Q: What is the target?

A: It is a bacterial protein, Activator of Hsp90 ATPase homologue 1/2-like C-terminal domain-containing protein, or possibly one domain of it.

Q: The target sequence is: MSSAQSVQVRVTRRFSASPERVFDAWLNPEMVGQWMTGPTVRDEEVLRLAIDPRVGGKFSFFVRRAGEEIDHVGTYLEIDRPRRLVFTWHIDKEGDELSRVTVEITPRDTGCELTLTHEMDAKWADYASRTEQGWATMIDVLVRVLAQG

The starting design, a 92-residue minibinder, is: MARMSVSPSGVFNLYVQEGRASVYLMLFPGEPPDPASKGFFESFSPEIREFVRWAAERMYEEYRRRDRRGRRPPREVSEEVLREILREAPER

A model of the two together, with the target as the first chain:
Amino acid sequence: MSSAQSVQVRVTRRFSASPERVFDAWLNPEMVGQWMTGPTVRDEEVLRLAIDPRVGGKFSFFVRRAGEEIDHVGTYLEIDRPRRLVFTWHIDKEGDELSRVTVEITPRDTGCELTLTHEMDAKWADYASRTEQGWATMIDVLVRVLAQG
Amino acid sequence: MARMSVSPSGVFNLYVQEGRASVYLMLFPGEPPDPASKGFFESFSPEIREFVRWAAERMYEEYRRRDRRGRRPPREVSEEVLREILREAPER
């Protein structure tokens, strides 16, 4: 297997919200602050959420967690509203490496279904379960946030 | 465009959009502004970057002036500060 160099995790969740609302929640910094970052998700403070939503554009989700400042950064590779979003992902610190996240949203009779796939270098395989659990936790918050509106 | 508000806990929220790029910045009362934002500022014009810097510095200065002893409720002080900053800002 020539691809023994990568590992991936996958999270799938059903939403009552429209595909457009689910998609847009990834590209709206006020929304990102409600479901991906901040005290609604974990013990942390949001410092900055910046989004340039174009192919080649960058994002920065900068937080303070347990006294440590952590900046989640990446570049958008594909933006196909409301169906598909692809971006790179890493922590802006020495030694961290880019990974790839793919979000696919499929309409259903009511609402939609989101599938997230996070692909990383195989040397991070020991982190796959934590990465999957992290995304599952955050996406479950998004399900709840969008159900209330 | 720009929007400014105060959270129930007194945190200043600054939302700025220029073209497609947007930022949601949170400024904690009584803390000096964080000057570093390497990758982010490249997406904004110098005018917008200067506005963000100005707003952050003014919020910090006015907050300290109004609560030097740190004994007032943060939300109350931040709301007073925001009203002053909005009076100083040009009309759109």

Where do they meet?

A: Structures and binding effects here are all computed, not measured. The site centres on a target strand running from E45 to D52, with P29, E30, P53, R64 and E69 around it. The binder's third strand pairs with it through backbone hydrogen bonds, from binder S22, Y24 and M26 to target I51, L49 and L47. Each mutant is compared with the incumbent, the best design so far.

Q: Binder A21, on the third strand, rests against target D52, and loop residue F28 against target E45 and L47. Any binding benefit from A21→L/F28→R?

A: None. It's a predicted liability. L21 still meets D52, and R28 forms a salt bridge with E45 but sits near the like charge of target R64. Binder S43 also loses its hydrogen bond to D52. Crowding or repulsion could be responsible, but the two swaps aren't separated.

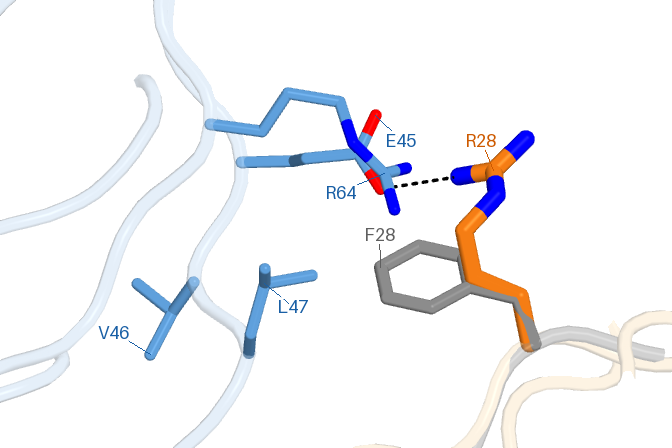
F28→R beside target E45, V46, L47 and R64, with the old side chain gray, the new one orange and target residues blue. These views use one predicted model apiece and draw its polar contacts as dashes; the discussion ignores those that don't recur across predictions.

Q: Binder Y24 lies against target P29, E30 and L49. If the binder carried Y24→F, would its binding get stronger?

A: No, predicted binding stays about the same, so Y24 stays. F24 keeps P29, E30 and the backbone bond to L49, which suggests the tyrosine hydroxyl adds little.

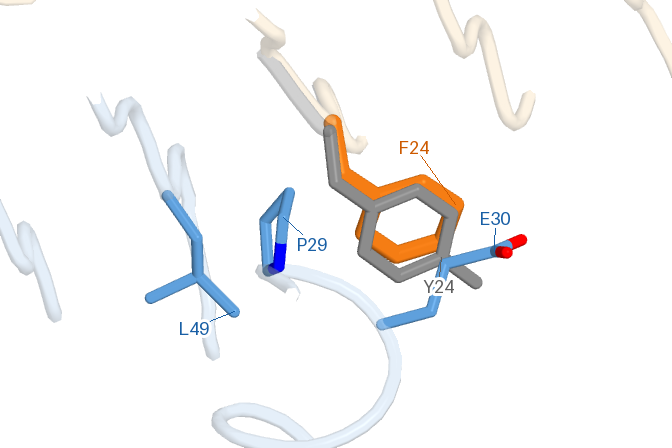
Y24→F with target P29, E30 and L49.

Q: In the binder's loops, R20 leans on target P53 and E31 forms a salt bridge with target R64. Is the effect of R20→W/E31→Y on affinity positive, negative, or null?

A: Strongly negative, as modelled. The mutant has no reliable bound position, so its contacts can't be read. Losing the charge pair or adding bulky rings might be the cause.

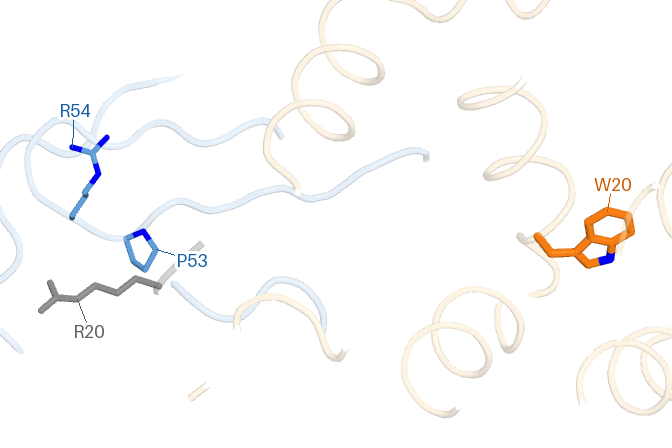
R20→W, laid onto the earlier design's pose, with target P53 and R54.

Q: Binder L25, in the paired strand, contacts target R48, and loop residue S43 hydrogen-bonds to target D52. Hypothetically, would L25→K/S43→R make binding worse or better?

A: Far worse in the prediction, with no dependable pose. Lysine would bring positive charge next to R48, and arginine may be too long to replace serine's bond, but either explanation is a guess.

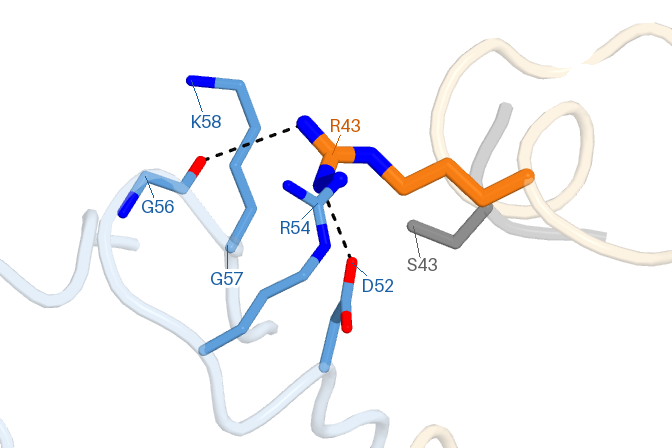
S43→R with target D52, R54, G56, G57 and K58.

Q: P35, in the binder's first helix, has no lasting target contact. Is P35→R an upgrade over the incumbent?

A: Yes, it's a predicted upgrade, and it carries forward. R35 forms a salt bridge with target E69. That acid lies near binder D34 in the starting design, so a positive charge probably suits this spot.

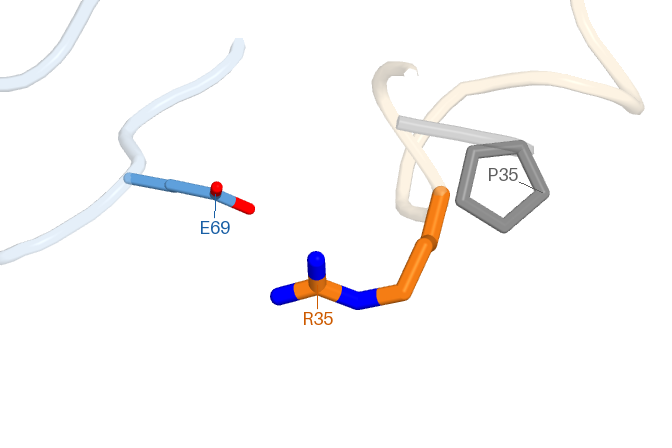
P35→R with target E69, the old binder laid onto the new pose.

Q: Binder L25 rests on target R48. Would L25→V be considered an affinity-maturing change?

A: No, computed affinity stays about flat, and L25 remains. Valine only grazes target L47 and R48, so leucine's fuller contact seems dispensable, at least when the replacement is nonpolar and suits a strand.

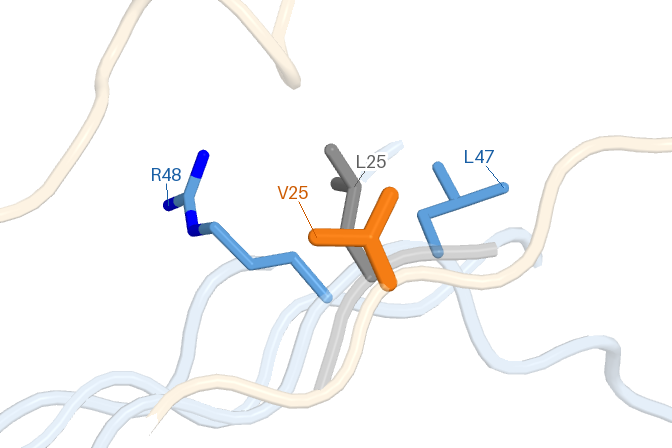
L25→V with target L47 and R48.

Q: Binder A21 sits against target D52. Any binding benefit from A21→R alone?

A: None. It's a large predicted liability, and no trustworthy pose emerges. Although arginine could pair with an aspartate, the space probably fits only a small residue. That also agrees with the setback of the mutant carrying L21.

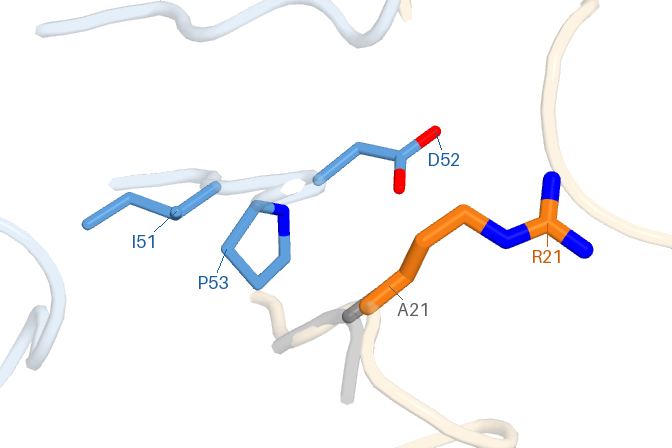
A21→R with target I51, D52 and P53.

Q: In the incumbent, binder Y24 touches target E30 and L49. If the binder carried Y24→L, would its binding get stronger?

A: Yes, it is expected to get much stronger, and this becomes the incumbent. L24 nestles against target P29 and E30 and keeps the backbone bond to L49. Elsewhere, binder K38 gains a backbone hydrogen bond to target R48. Since phenylalanine makes little difference, the inference is that a smaller, branched side chain fits better than an aromatic ring.

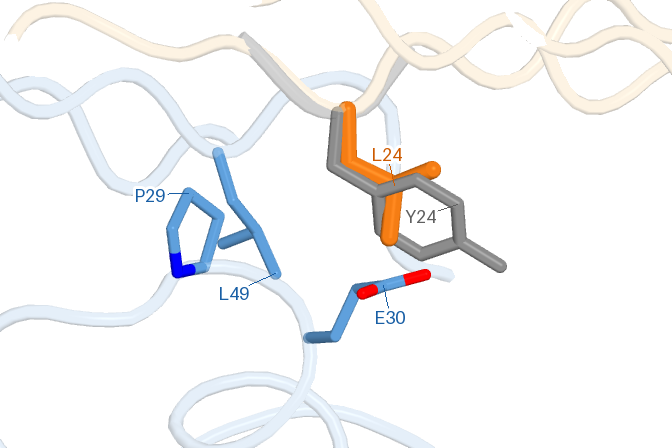
Y24→L with target P29, E30 and L49.

Q: Neither binder F41, in a loop, nor P90, in the third helix, touches the target consistently. Is the effect of F41→P/P90→R positive, negative, or null?

A: Positive for predicted affinity, and both are kept. P41 brushes target A50, I51 and D52, while R90 makes no steady contact. Binder V23 loses its contact with target R48, and binder F40 comes away from target A50 and K58. These contacts don't explain the gain. Proline may reshape the loop, but neither swap can take the credit alone.

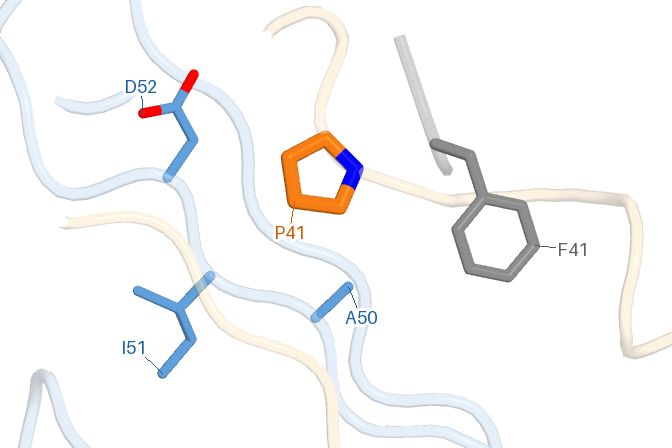
F41→P with target A50, I51 and D52.

Q: Binder S37, in the first helix, now has no stable contact, and loop residue F40 lies on target R48. Hypothetically, would S37→L/F40→L make binding worse or better?

A: Better, as computed, so both join the incumbent. Each leucine only skims R48, but binder R35 and A36 gain backbone hydrogen bonds to it, replacing the one from K38. Binder E42 also gains a salt bridge with target K58. Together the swaps may let this segment settle more favorably around R48.

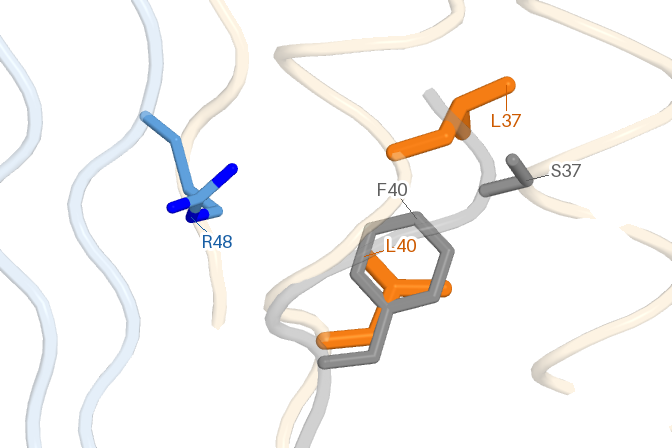
S37→L/F40→L with target R48.

Q: Binder G39, in the same loop, lightly touches target R48 and A50. Is G39→P an upgrade over the incumbent?

A: No, it's a predicted downgrade. P39 keeps those light contacts, but the bridge from binder E42 to target K58 disappears. The loop may need a backbone shape that glycine allows and proline restricts.

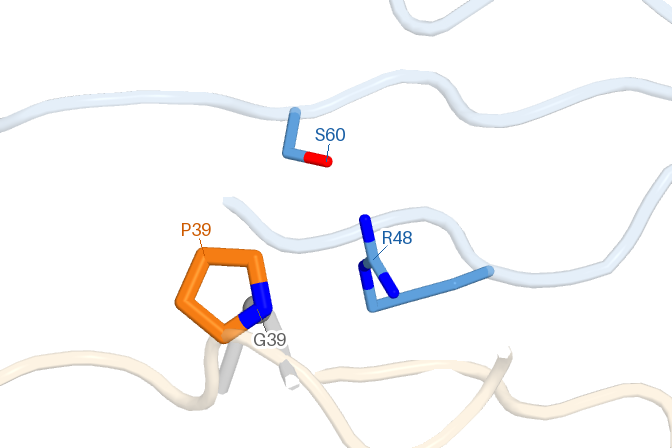
G39→P with target R48 and S60.

Q: Binder F28 covers target E45 and L47. Would F28→E count as affinity-maturing?

A: No, modelled affinity stays roughly flat, and F28 is retained. E28 gives up the packing and sits near the like charge of E45. The contacts don't explain why that costs so little, though this position may simply contribute little.

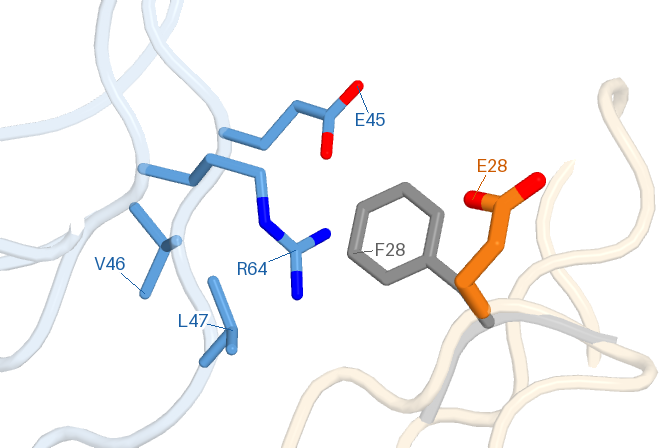
F28→E with target E45, V46, L47 and R64.

Q: Binder A36, in the first helix, makes a backbone hydrogen bond to target R48. Any binding benefit from A36→T?

A: No benefit and no harm are predicted, so it isn't kept. T36 preserves the bond, and binder R35 adds packing against target E69. A backbone contact presumably depends little on the side chain.

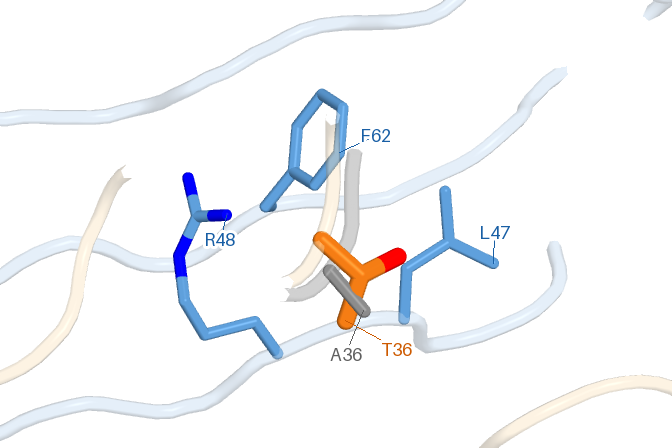
A36→T with target L47, R48 and F62.

Q: Alongside that bond from A36, binder loop residue E42 pairs with target K58. If the binder carried A36→P/E42→P, would its binding get stronger?

A: No, it is expected to stay about the same, and the incumbent stands. P36 keeps the backbone bond to R48, P42 has no regular contact, and binder S43 loses its hydrogen bond to target D52. Neither that bond nor the K58 bridge seems essential, so the lost bridge alone may not explain G39→P.

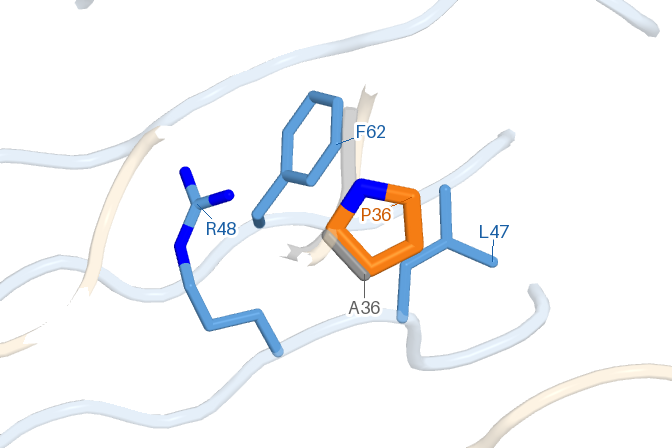
A36→P with target L47, R48 and F62.

Q: E42→Y also replaces the binder's salt-bridge partner for target K58. Is its effect on affinity positive, negative, or null?

A: Null, by prediction, so E42 stays. Y42 lies against K58, apparently an even trade of a charge pair for packing at a tolerant position.

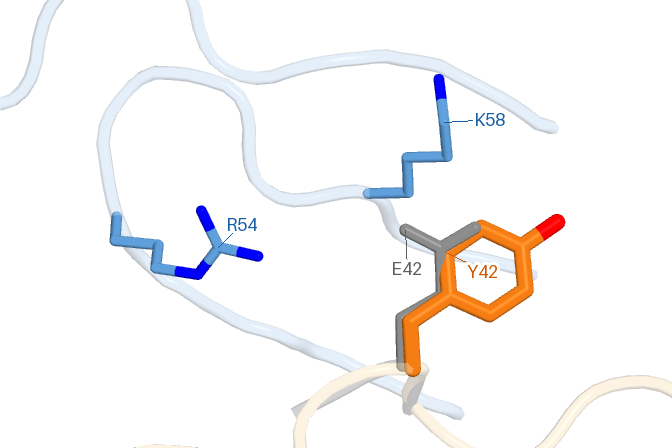
E42→Y with target R54 and K58.

Q: Binder R20 contacts target P53, while E42 bridges to target K58. Hypothetically, would R20→V/E42→L make binding worse or better?

A: Far worse, as computed, with no convincing bound arrangement. Position 42 tolerates other swaps, and both mutants lacking R20 fare badly. That points to R20, although no mutant isolates it.

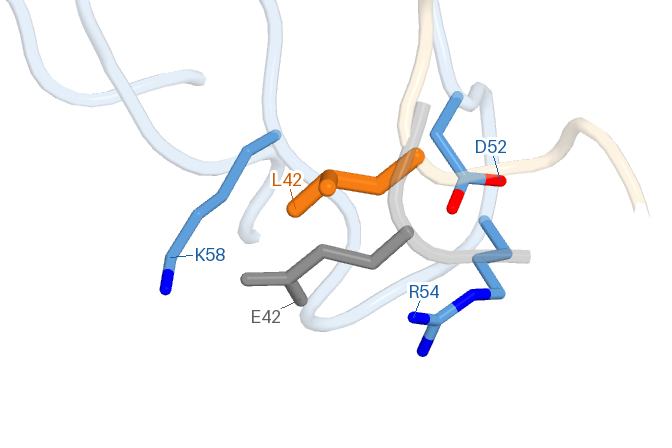
E42→L, laid onto the earlier design's pose, with target D52, R54 and K58.

Q: On the binder's paired strand, A21 meets target D52 and V23 meets target A50. Is A21→H/V23→F an upgrade over the incumbent?

A: No, it's a large predicted downgrade. H21 still touches D52, F23 reaches target R48 as well as A50, and binder R35 adds packing against target E69. But binder Y15, L25 and P41 lose their contacts with target P29, R48 and A50, respectively. The added bulk probably displaces its neighbors, consistent with the other enlargements at 21, though the share due to F23 is unknown.

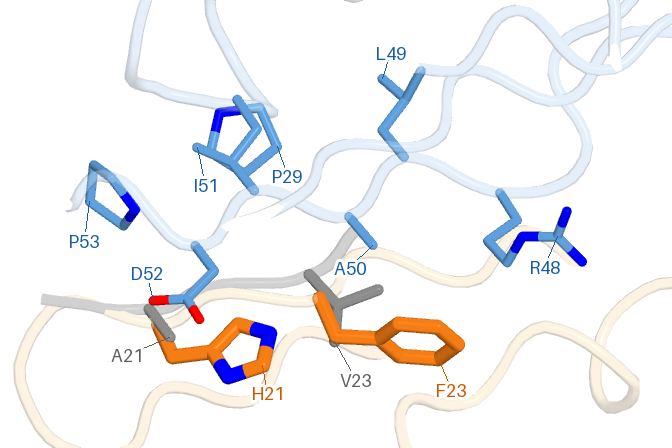
A21→H/V23→F with target P29, R48, L49, A50, I51, D52 and P53.

Q: Which design is best overall?

A: The one carrying Y24→L/P35→R/S37→L/F40→L/F41→P/P90→R. Its predicted binding is far better than the start's, and its interface is modelled with confidence.

Its sequence is: MARMSVSPSGVFNLYVQEGRASVLLMLFPGEPPDRALKGLPESFSPEIREFVRWAAERMYEEYRRRDRRGRRPPREVSEEVLREILREARER

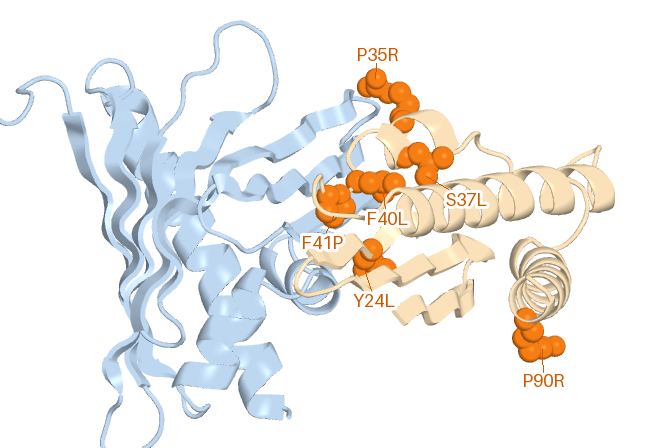
The final complex, with the target pale blue, the binder pale orange and side chains that differ from the start as orange spheres.

Q: What does this target want from a binder?

A: The predictions favor a strand whose backbone at binder positions 22, 24 and 26 pairs with target I51, L49 and L47. Along it, they prefer a small alanine at 21 against target D52, and leucine over an aromatic ring at 24 against target P29 and E30. They favor arginine at 35 for target E69, and probably arginine at 20 beside target P53.

They also favor a helix and loop that offer backbone hydrogen bonds from binder 35 and 36 to target R48, with glycine kept at 39. Binder L37 and L40 are supported only as a pair, as are P41 and R90. Positions 28, 36 and 42 tolerate some variety. The predictions argue against bulk at 21 and proline at 39, and, less certainly, against replacing R20, enlarging V23 or adding positive charge at 25 and 43.